Swapping side chains on a nanobody against a MoaD/ThiS family protein

The target, a MoaD/ThiS family protein from Chloroflexota: MRVTLFANFREHAGVKSFDLDLPACTTVQQAVEAIIQRYPALRRHWLNEAGEIHAHVHIFVNGEEYLTLPEAERTLLQPQDSLDFFPPVAGGQL

The starting nanobody, numbered sequentially along its chain: QVQLQESGGGLVQAGGSLRLSCAASGSFSKIDDFDWDRQAPGKQRELVATISRYGITYYADSVKGRFTISRDNAKNTVYLQMNSLKPEDTAVYYCNADVRISSTVSVDYWGQGTQVTVSS

In silico complex, binder last:
Amino acid sequence: MRVTLFANFREHAGVKSFDLDLPACTTVQQAVEAIIQRYPALRRHWLNEAGEIHAHVHIFVNGEEYLTLPEAERTLLQPQDSLDFFPPVAGGQL
Amino acid sequence: QVQLQESGGGLVQAGGSLRLSCAASGSFSKIDDFDWDRQAPGKQRELVATISRYGITYYADSVKGRFTISRDNAKNTVYLQMNSLKPEDTAVYYCNADVRISSTVSVDYWGQGTQVTVSS
């Protein structure tokens, strides 16, 4: 799947975009955790101390914000999916 | 080869408006993201705005509420509408695009820049 980081997340990770090759049945939450294993500097920006995704981090699955999806952080991802990460105050429209 | 061409820069009085354009041309599959960056004399280049292929936008705090990024995918063009301009906005503005060359290859391209000068 294709991962793209926006704004200051690029600086924290040192990369703009990359491919993520994860097992079948990977969820949004699991993808977040796998990305943090590769780019540990993102953890404090993306997860609280309990390991939950910060509400102010905007994650889009194929252009749709994950919190609008029925399974939210448990949404299953496909190999062809796009996963985009925006910091707070992203434009959100479309 | 992909080329990015900025236009629309110039001299404007404080409180005025300008609209920048950047058109992509060449051999490519599609353009994923467009960015506008700027660099003032003696300063580091900074991100001004970005727009994703899905139309999701982000703005630097210094320009939020004054600048609007948009794109026309049929023309492979990104725009920056700059309103309520301040002398602090004086910089060279650069277009950047993340371009899909093939199904597995993306390349980051920069334009030459266009000068924006805001006088008091």

Every structure and binding outcome here comes from prediction, and none has been measured.

Round 1. Problem: The starting nanobody is the template, and two swaps fall in its CDR2 loop: Tyr54→His and Tyr58→Leu. Tyr54 lies against target Asn62, Gly63 and Ser82, hydrogen-bonding to the last, while Tyr58 rests on target Ala7, Phe86 and Pro87. Does the pair leave the target more firmly bound? Solution: Yes, more firmly in the prediction, and this becomes the template. His54 keeps target Asn62 and Gly63. Leu58 covers target Phe86, Pro87, Val89 and Ala90, and the backbone of binder Tyr59 hydrogen-bonds to that of Ala90. Leucine may fit this nonpolar patch better, though the swaps are not tested apart.

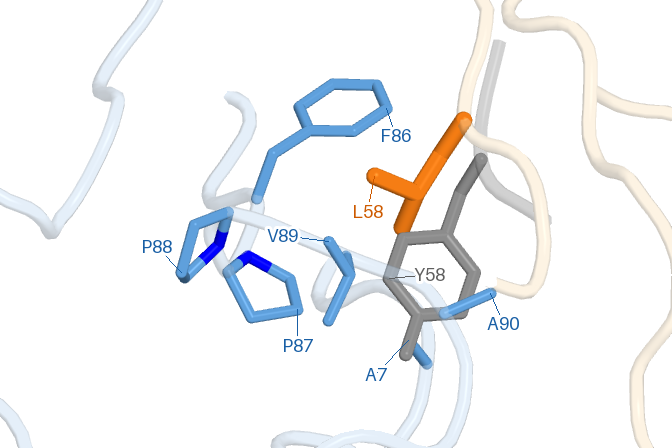
Tyr58→Leu near target Phe86, Pro87, Val89 and Ala90, with the old side chain gray, the new one orange and target residues blue. Here and below, any dashes link polar atoms that lie close in one sampled model; only those that persist from model to model count as bonds in the text.

Round 2. Problem: Leu58→Thr changes the residue covering target Phe86, Pro87, Val89 and Ala90. Is the variant predicted to bind more strongly? Solution: No, it appears to bind far more weakly, with no reliable placement on the target. Threonine is probably too short and polar for this patch.

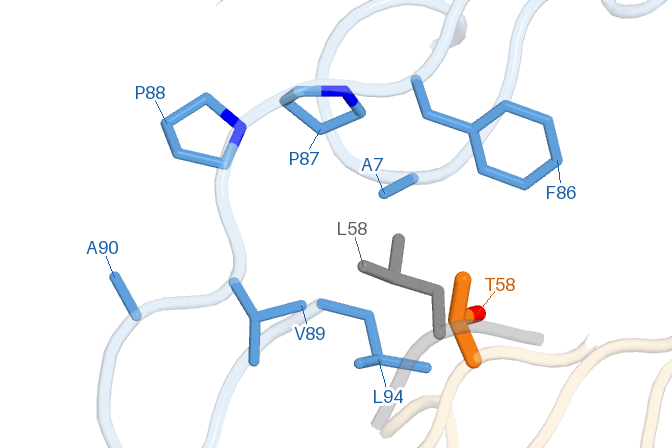
Leu58→Thr near target Phe86, Pro87, Val89 and Ala90.

Round 3. Problem: Asp35→Ser in CDR1 replaces a salt bridge partner of target Arg10, and Ser106→Thr in CDR3 replaces a hydrogen bond partner of target Arg2. Do they strengthen, weaken or preserve binding? Solution: They roughly preserve it, by this estimate, and the template stays. Ser35 makes no lasting contact and Thr106 only grazes Arg2, so neither original bond seems essential.

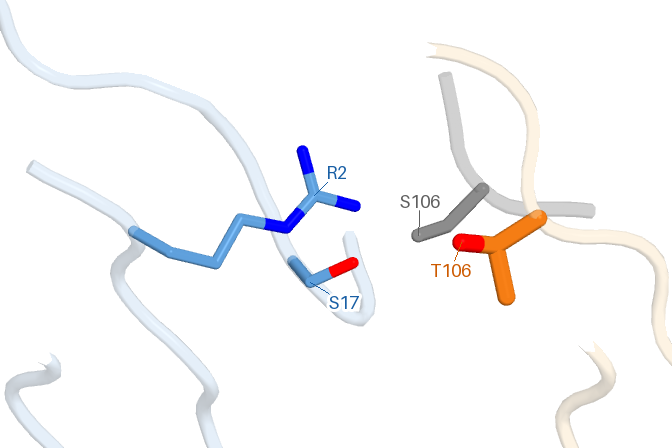
Ser106→Thr near target Arg2 and Ser17.

Round 4. Problem: Asp33→Ser alters a CDR1 residue that sits on target Phe6 and forms salt bridges with target Arg10 and Lys16. Is the target held more firmly? Solution: Yes, the predicted hold is firmer, and this is the new template. Ser33 stays on Phe6 and hydrogen-bonds to Arg10, while binder Asp32 gains a salt bridge with target Arg2. A small neutral side chain may be easier than a charge to bury beside an aromatic ring.

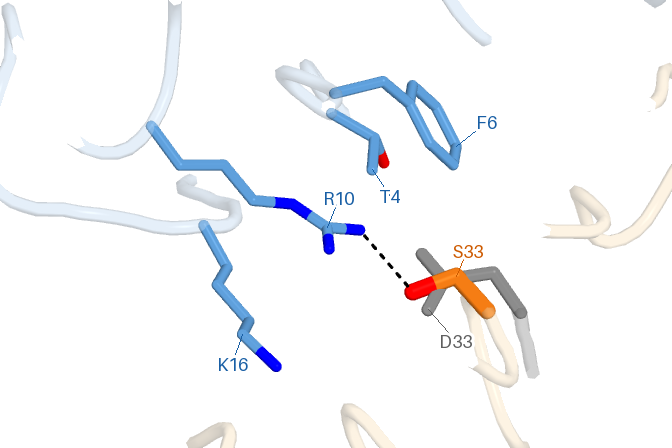
Asp33→Ser near target Phe6, Arg10 and Lys16.

Round 5. Problem: Asp98→Glu lengthens a CDR3 acid that leans on target Lys16 and hydrogen-bonds to target Ser17. Is stronger binding predicted? Solution: No, it appears weaker. Glu98 keeps both contacts, so they do not explain the loss, though the longer chain may fit less comfortably.

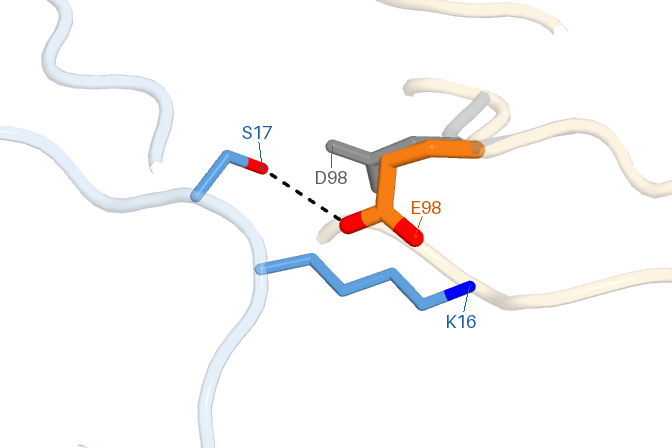
Asp98→Glu near target Lys16 and Ser17.

Round 6. Problem: Thr50→Val trades a hydroxyl for a methyl in CDR2, against target Phe6. What is your best estimate of the effect? Solution: Binding weakens, by this estimate. Val50 still touches Phe6, so the hydroxyl may have a role the contacts do not reveal.

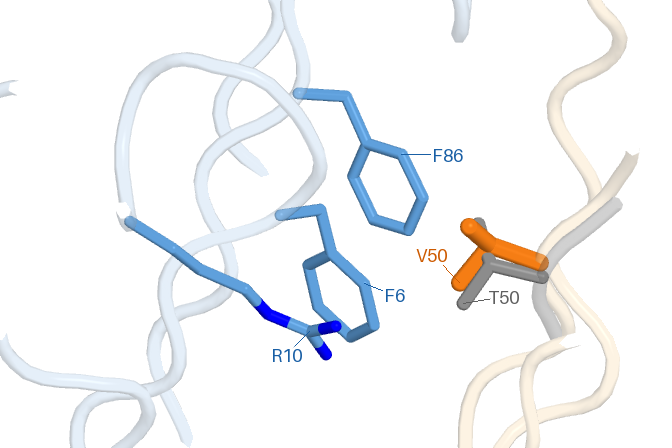
Thr50→Val near target Phe6, Arg10 and Phe86.

Round 7. Problem: The swaps are Asp32→Gln, Asn96→Gln and Ser106→His. Asp32 forms a salt bridge with target Arg2, Asn96 in CDR3 hydrogen-bonds to target Lys16, and Ser106 hydrogen-bonds to Arg2. Do they leave the target more firmly bound? Solution: No, far less firmly in the model. Gln96 keeps its bond and His106 bonds to target Arg2 and Asp19, but Gln32 scarcely reaches Arg2. The lost salt bridge is one plausible cause among the three changes.

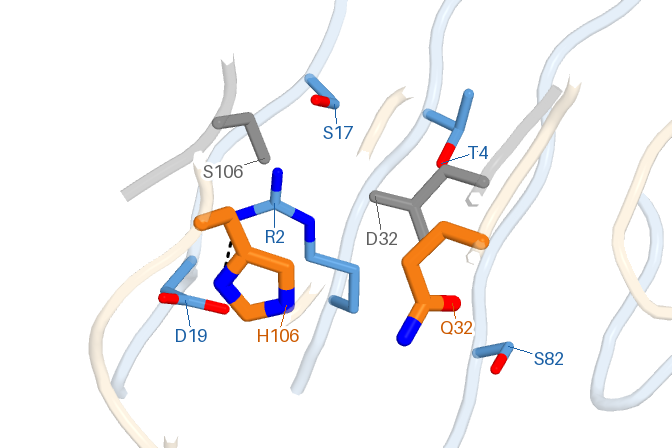
Ser106→His and Asp32→Gln near target Arg2, Thr4, Ser17 and Asp19.

Round 8. Problem: Asp35→Leu and Asn96→His replace the partners of target Arg10 and Lys16, respectively. Is this variant predicted to bind more strongly? Solution: No, it appears far weaker and finds no dependable pose. Since Ser35 was tolerated, extra bulk beside these charged residues is a likelier cause than the missing salt bridge alone.

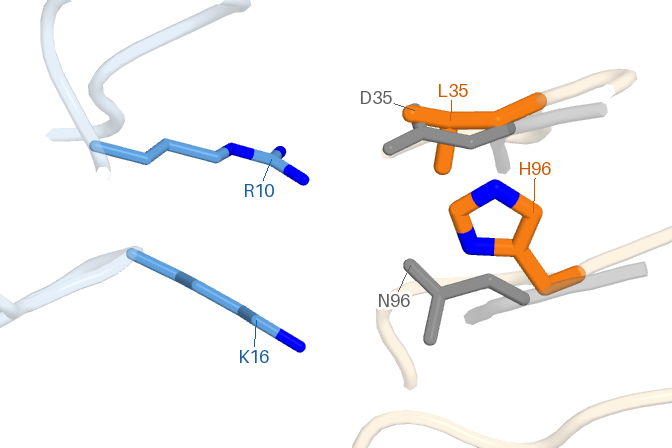
Asp35→Leu and Asn96→His near target Arg10 and Lys16.

Round 9. Problem: Leu58→Tyr restores the original ring at the target's Phe86 patch, and Asp108→Glu lengthens a CDR3 acid that forms a salt bridge with target Lys16. Is binding strengthened, weakened or preserved? Solution: Greatly weakened, by this estimate, and the pose is uncertain. The starting design docks with Tyr58, so Glu108 or the combination may be responsible.

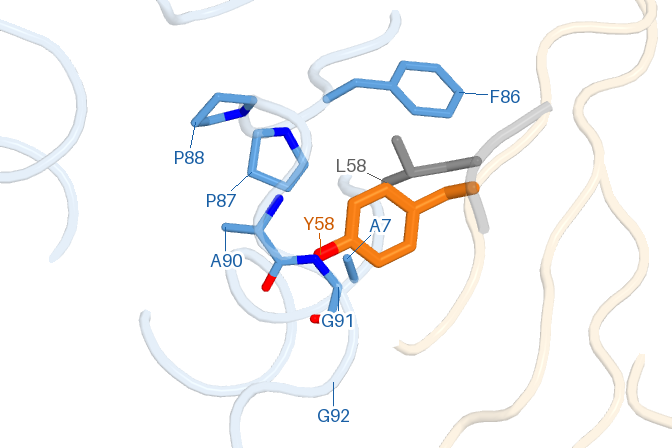
Leu58→Tyr near target Ala7, Phe86, Pro87 and Ala90.

Round 10. Problem: The swaps are His54→Tyr and Asp98→Asn. In the current template, His54 touches target Asn62 and Gly63 and hydrogen-bonds to target Ser82, while Asp98 meets target Lys16 and Ser17. Is the hold firmer? Solution: No, it is predicted to be looser. Tyr54 touches the same residues without the hydrogen bond. Asn98 keeps its contacts but has no charge to offer Lys16. Either loss could matter.

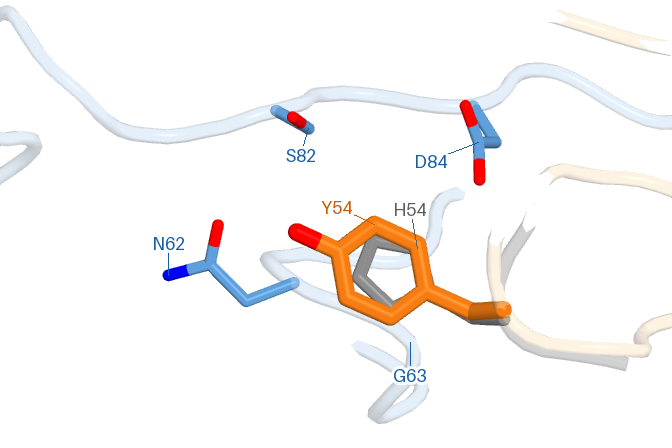
His54→Tyr near target Asn62, Gly63 and Ser82.

Round 11. Problem: Arg53→Ser shortens a CDR2 residue that only brushes target Ser82, and Leu58→Tyr again changes the cover on the target's Phe86 patch. Is stronger binding predicted? Solution: No, it appears weaker. Ser53 has no lasting contact, while Tyr58 keeps all of leucine's partners and adds target Ala7. Touching more residues need not mean fitting better.

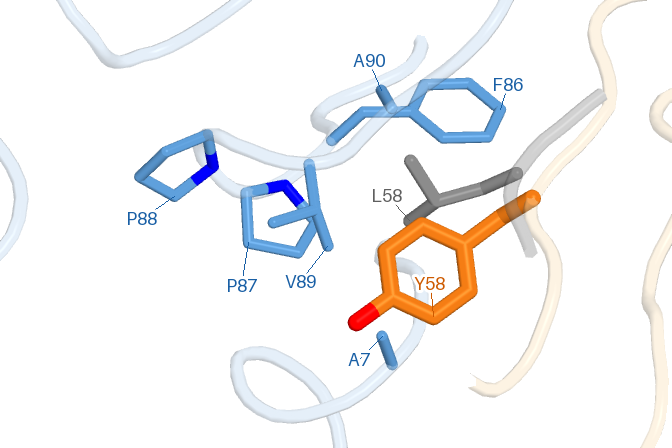
Leu58→Tyr near target Ala7, Phe86, Pro87, Val89 and Ala90.

Round 12. Problem: Arg53→Ser now comes with His54→Tyr, changing both the light touch and the hydrogen bond at target Ser82. How would you estimate the effect? Solution: Binding is about preserved, by this estimate, and the template stays. Ser53 is out of contact, and Tyr54 lies against target Asn62, Gly63 and Ser82. Their tolerance here suggests that Asn98 caused the loss in round 10 and Tyr58 the loss in round 11.

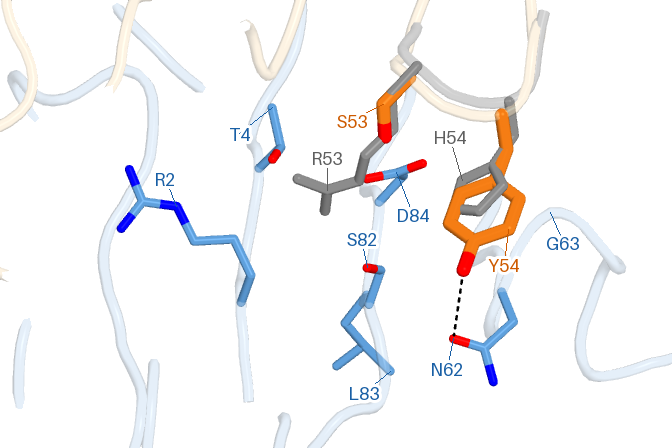
His54→Tyr and Arg53→Ser near target Asn62, Gly63, Ser82 and Asp84.

Round 13. Problem: The swaps are Asp35→Lys, Ile56→Ser and Thr104→Ile. Asp35 pairs with target Arg10, Ile56 in CDR2 rests on target Phe60 and Phe86, and Thr104 in CDR3 grazes target Arg2 and Asp19. Is the target bound more firmly? Solution: No, far less firmly in the prediction, with no trustworthy pose. Lysine could repel Arg10, and serine would leave two aromatic rings poorly covered, but the blame cannot be divided.

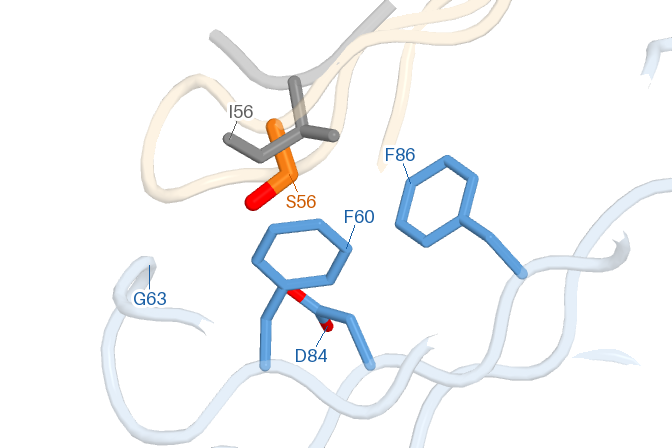
Ile56→Ser near target Phe60, Gly63 and Phe86.

Round 14. Problem: Ile56→Val comes with Tyr59→Trp and Ser103→Asp. Ile56 covers target Phe60 and Phe86, Tyr59 makes its backbone bond to target Ala90, and Ser103 in CDR3 skims target Asp19. Is this variant predicted to bind more strongly? Solution: No, it appears weaker. Val56 keeps both rings and adds target Gly63, Trp59 lies along target Gly91 to Gln93 without the backbone bond, and Asp103 grazes target Arg2 and Asp19. Thinner packing, the lost bond or neighboring acids could each contribute.

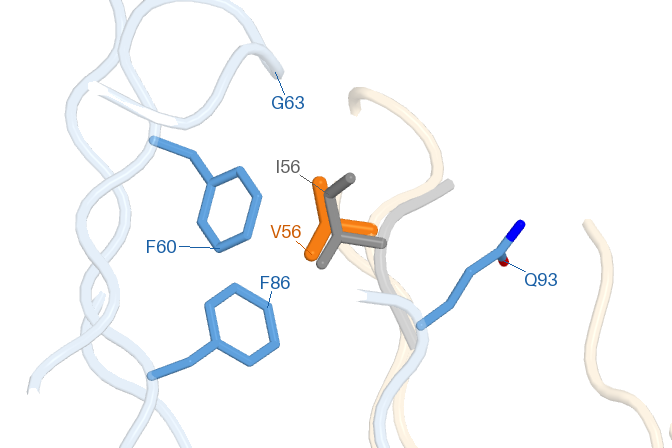
Ile56→Val near target Phe60, Gly63 and Phe86.

Round 15. Problem: The swaps are Ser52→Phe, Asn96→Thr and Thr104→Ser. Ser52 in CDR2 sits against target Phe6, Asn96 bonds to target Lys16, and Thr104 lightly touches target Arg2 and Asp19. Do they strengthen, weaken or preserve binding? Solution: They weaken it greatly, by this estimate, and no convincing pose emerges. Phenylalanine may be too large for serine's space, or Thr96 may miss Lys16.

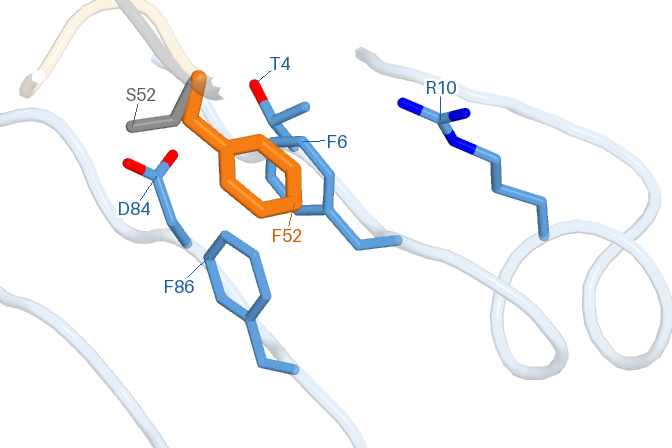
Ser52→Phe, laid onto the template's pose, near target Thr4, Phe6 and Phe86.

Round 16. Problem: Lys30→Ser, Arg53→Val and Arg100→Trp each remove a positive charge. Lys30 in CDR1 has no lasting contact, Arg53 brushes target Ser82, and Arg100 in CDR3 presses against the like-charged target Arg2. Is the hold firmer? Solution: Yes, firmer in the prediction, and this becomes the template. Trp100 spreads over target Arg2, Ser17, Phe18 and Asp19, Ser30 hydrogen-bonds to Arg2, and Val53 stays clear. Binder Asp32 shifts from Arg2 to target Thr4, and binder Ser106 loses its bond to Arg2. Replacing repulsion with broad packing probably helps, though no swap is isolated.

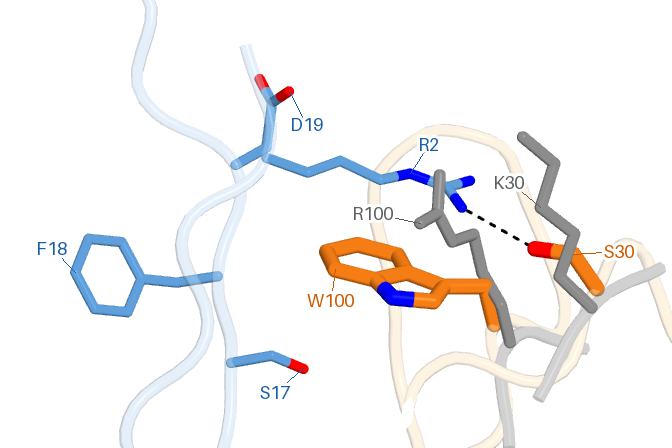
Arg100→Trp and Lys30→Ser near target Arg2, Ser17, Phe18 and Asp19.

Round 17. Problem: The swaps are Thr57→Ala in CDR2, and Val99→Ile and Ile101→Val in CDR3. Thr57 just reaches target Phe86, and the others have no lasting contact. Is stronger binding predicted? Solution: No, it appears comparable, and the template stays. None of the new residues holds the target, which probably explains the tolerance, although binder Asp32 regains its salt bridge with target Arg2.

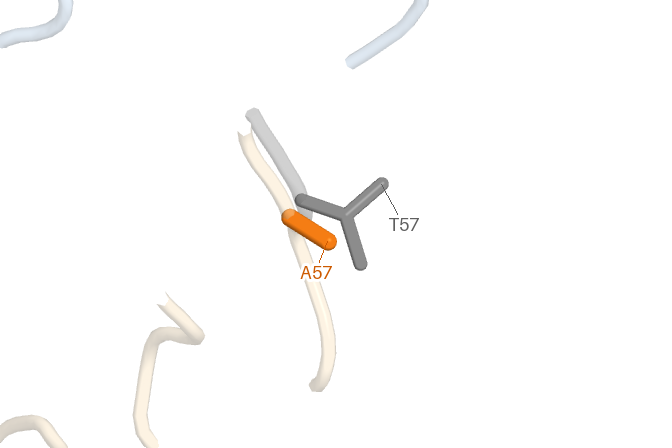
Thr57→Ala, with no target residue close enough to draw.

Round 18. Problem: The swaps are Ile51→Ala and Tyr59→Phe in CDR2, and Ser103→Phe in CDR3. In this template Ile51 only grazes target Phe6, Tyr59 target Ala90, and Ser103 target Arg2 and Asp19. What is your best estimate? Solution: Binding weakens greatly, by this estimate, with no reliable pose. Such light contacts do not explain it, though Ile51 may support the shape of CDR2.

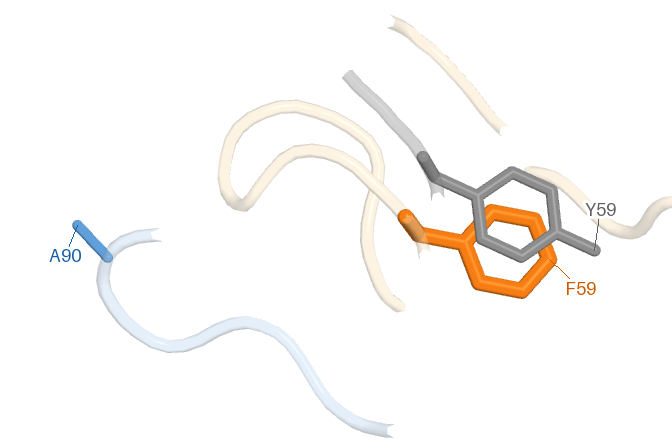
Tyr59→Phe near target Ala90.

The best design is the template from round 16, predicted to bind far better than the start. It carries Lys30→Ser, Asp33→Ser, Arg53→Val, Tyr54→His, Tyr58→Leu and Arg100→Trp.

Its sequence: QVQLQESGGGLVQAGGSLRLSCAASGSFSSIDSFDWDRQAPGKQRELVATISVHGITLYADSVKGRFTISRDNAKNTVYLQMNSLKPEDTAVYYCNADVWISSTVSVDYWGQGTQVTVSS

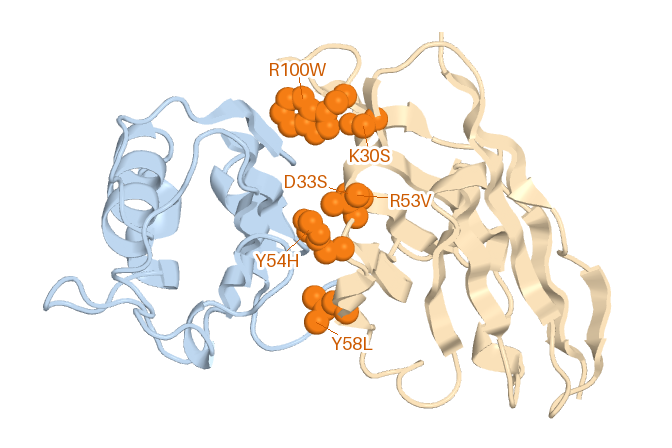
The final complex, with the target pale blue, the binder pale orange and side chains that differ from the start as orange spheres.

The predictions favor aliphatic cover for the target's nonpolar surface: binder Ile56 on Phe60 and Phe86, and binder Leu58 on Phe86, Pro87, Val89 and Ala90. Around target Phe6 they favor small polar side chains, namely binder Ser33, Thr50 and Ser52. At target Arg10 and Lys16 they favor short acids and an amide: binder Asp35, Asn96, Asp98 and Asp108, with serine tolerated at 35. Near target Arg2, the favored design has Trp100, Ser30 and Asp32, with less positive charge than the start. Binder position 54 accepts histidine or tyrosine, and position 53 varies readily.

The predictions argue against threonine or tyrosine at binder position 58, valine at 50, and lengthening or neutralizing Asp98. With less certainty, because the swaps came in groups, they also disfavor shrinking Ile51 or Ile56, replacing Asn96, lengthening Asp108, and putting bulk at 52 or bulk or positive charge at 35.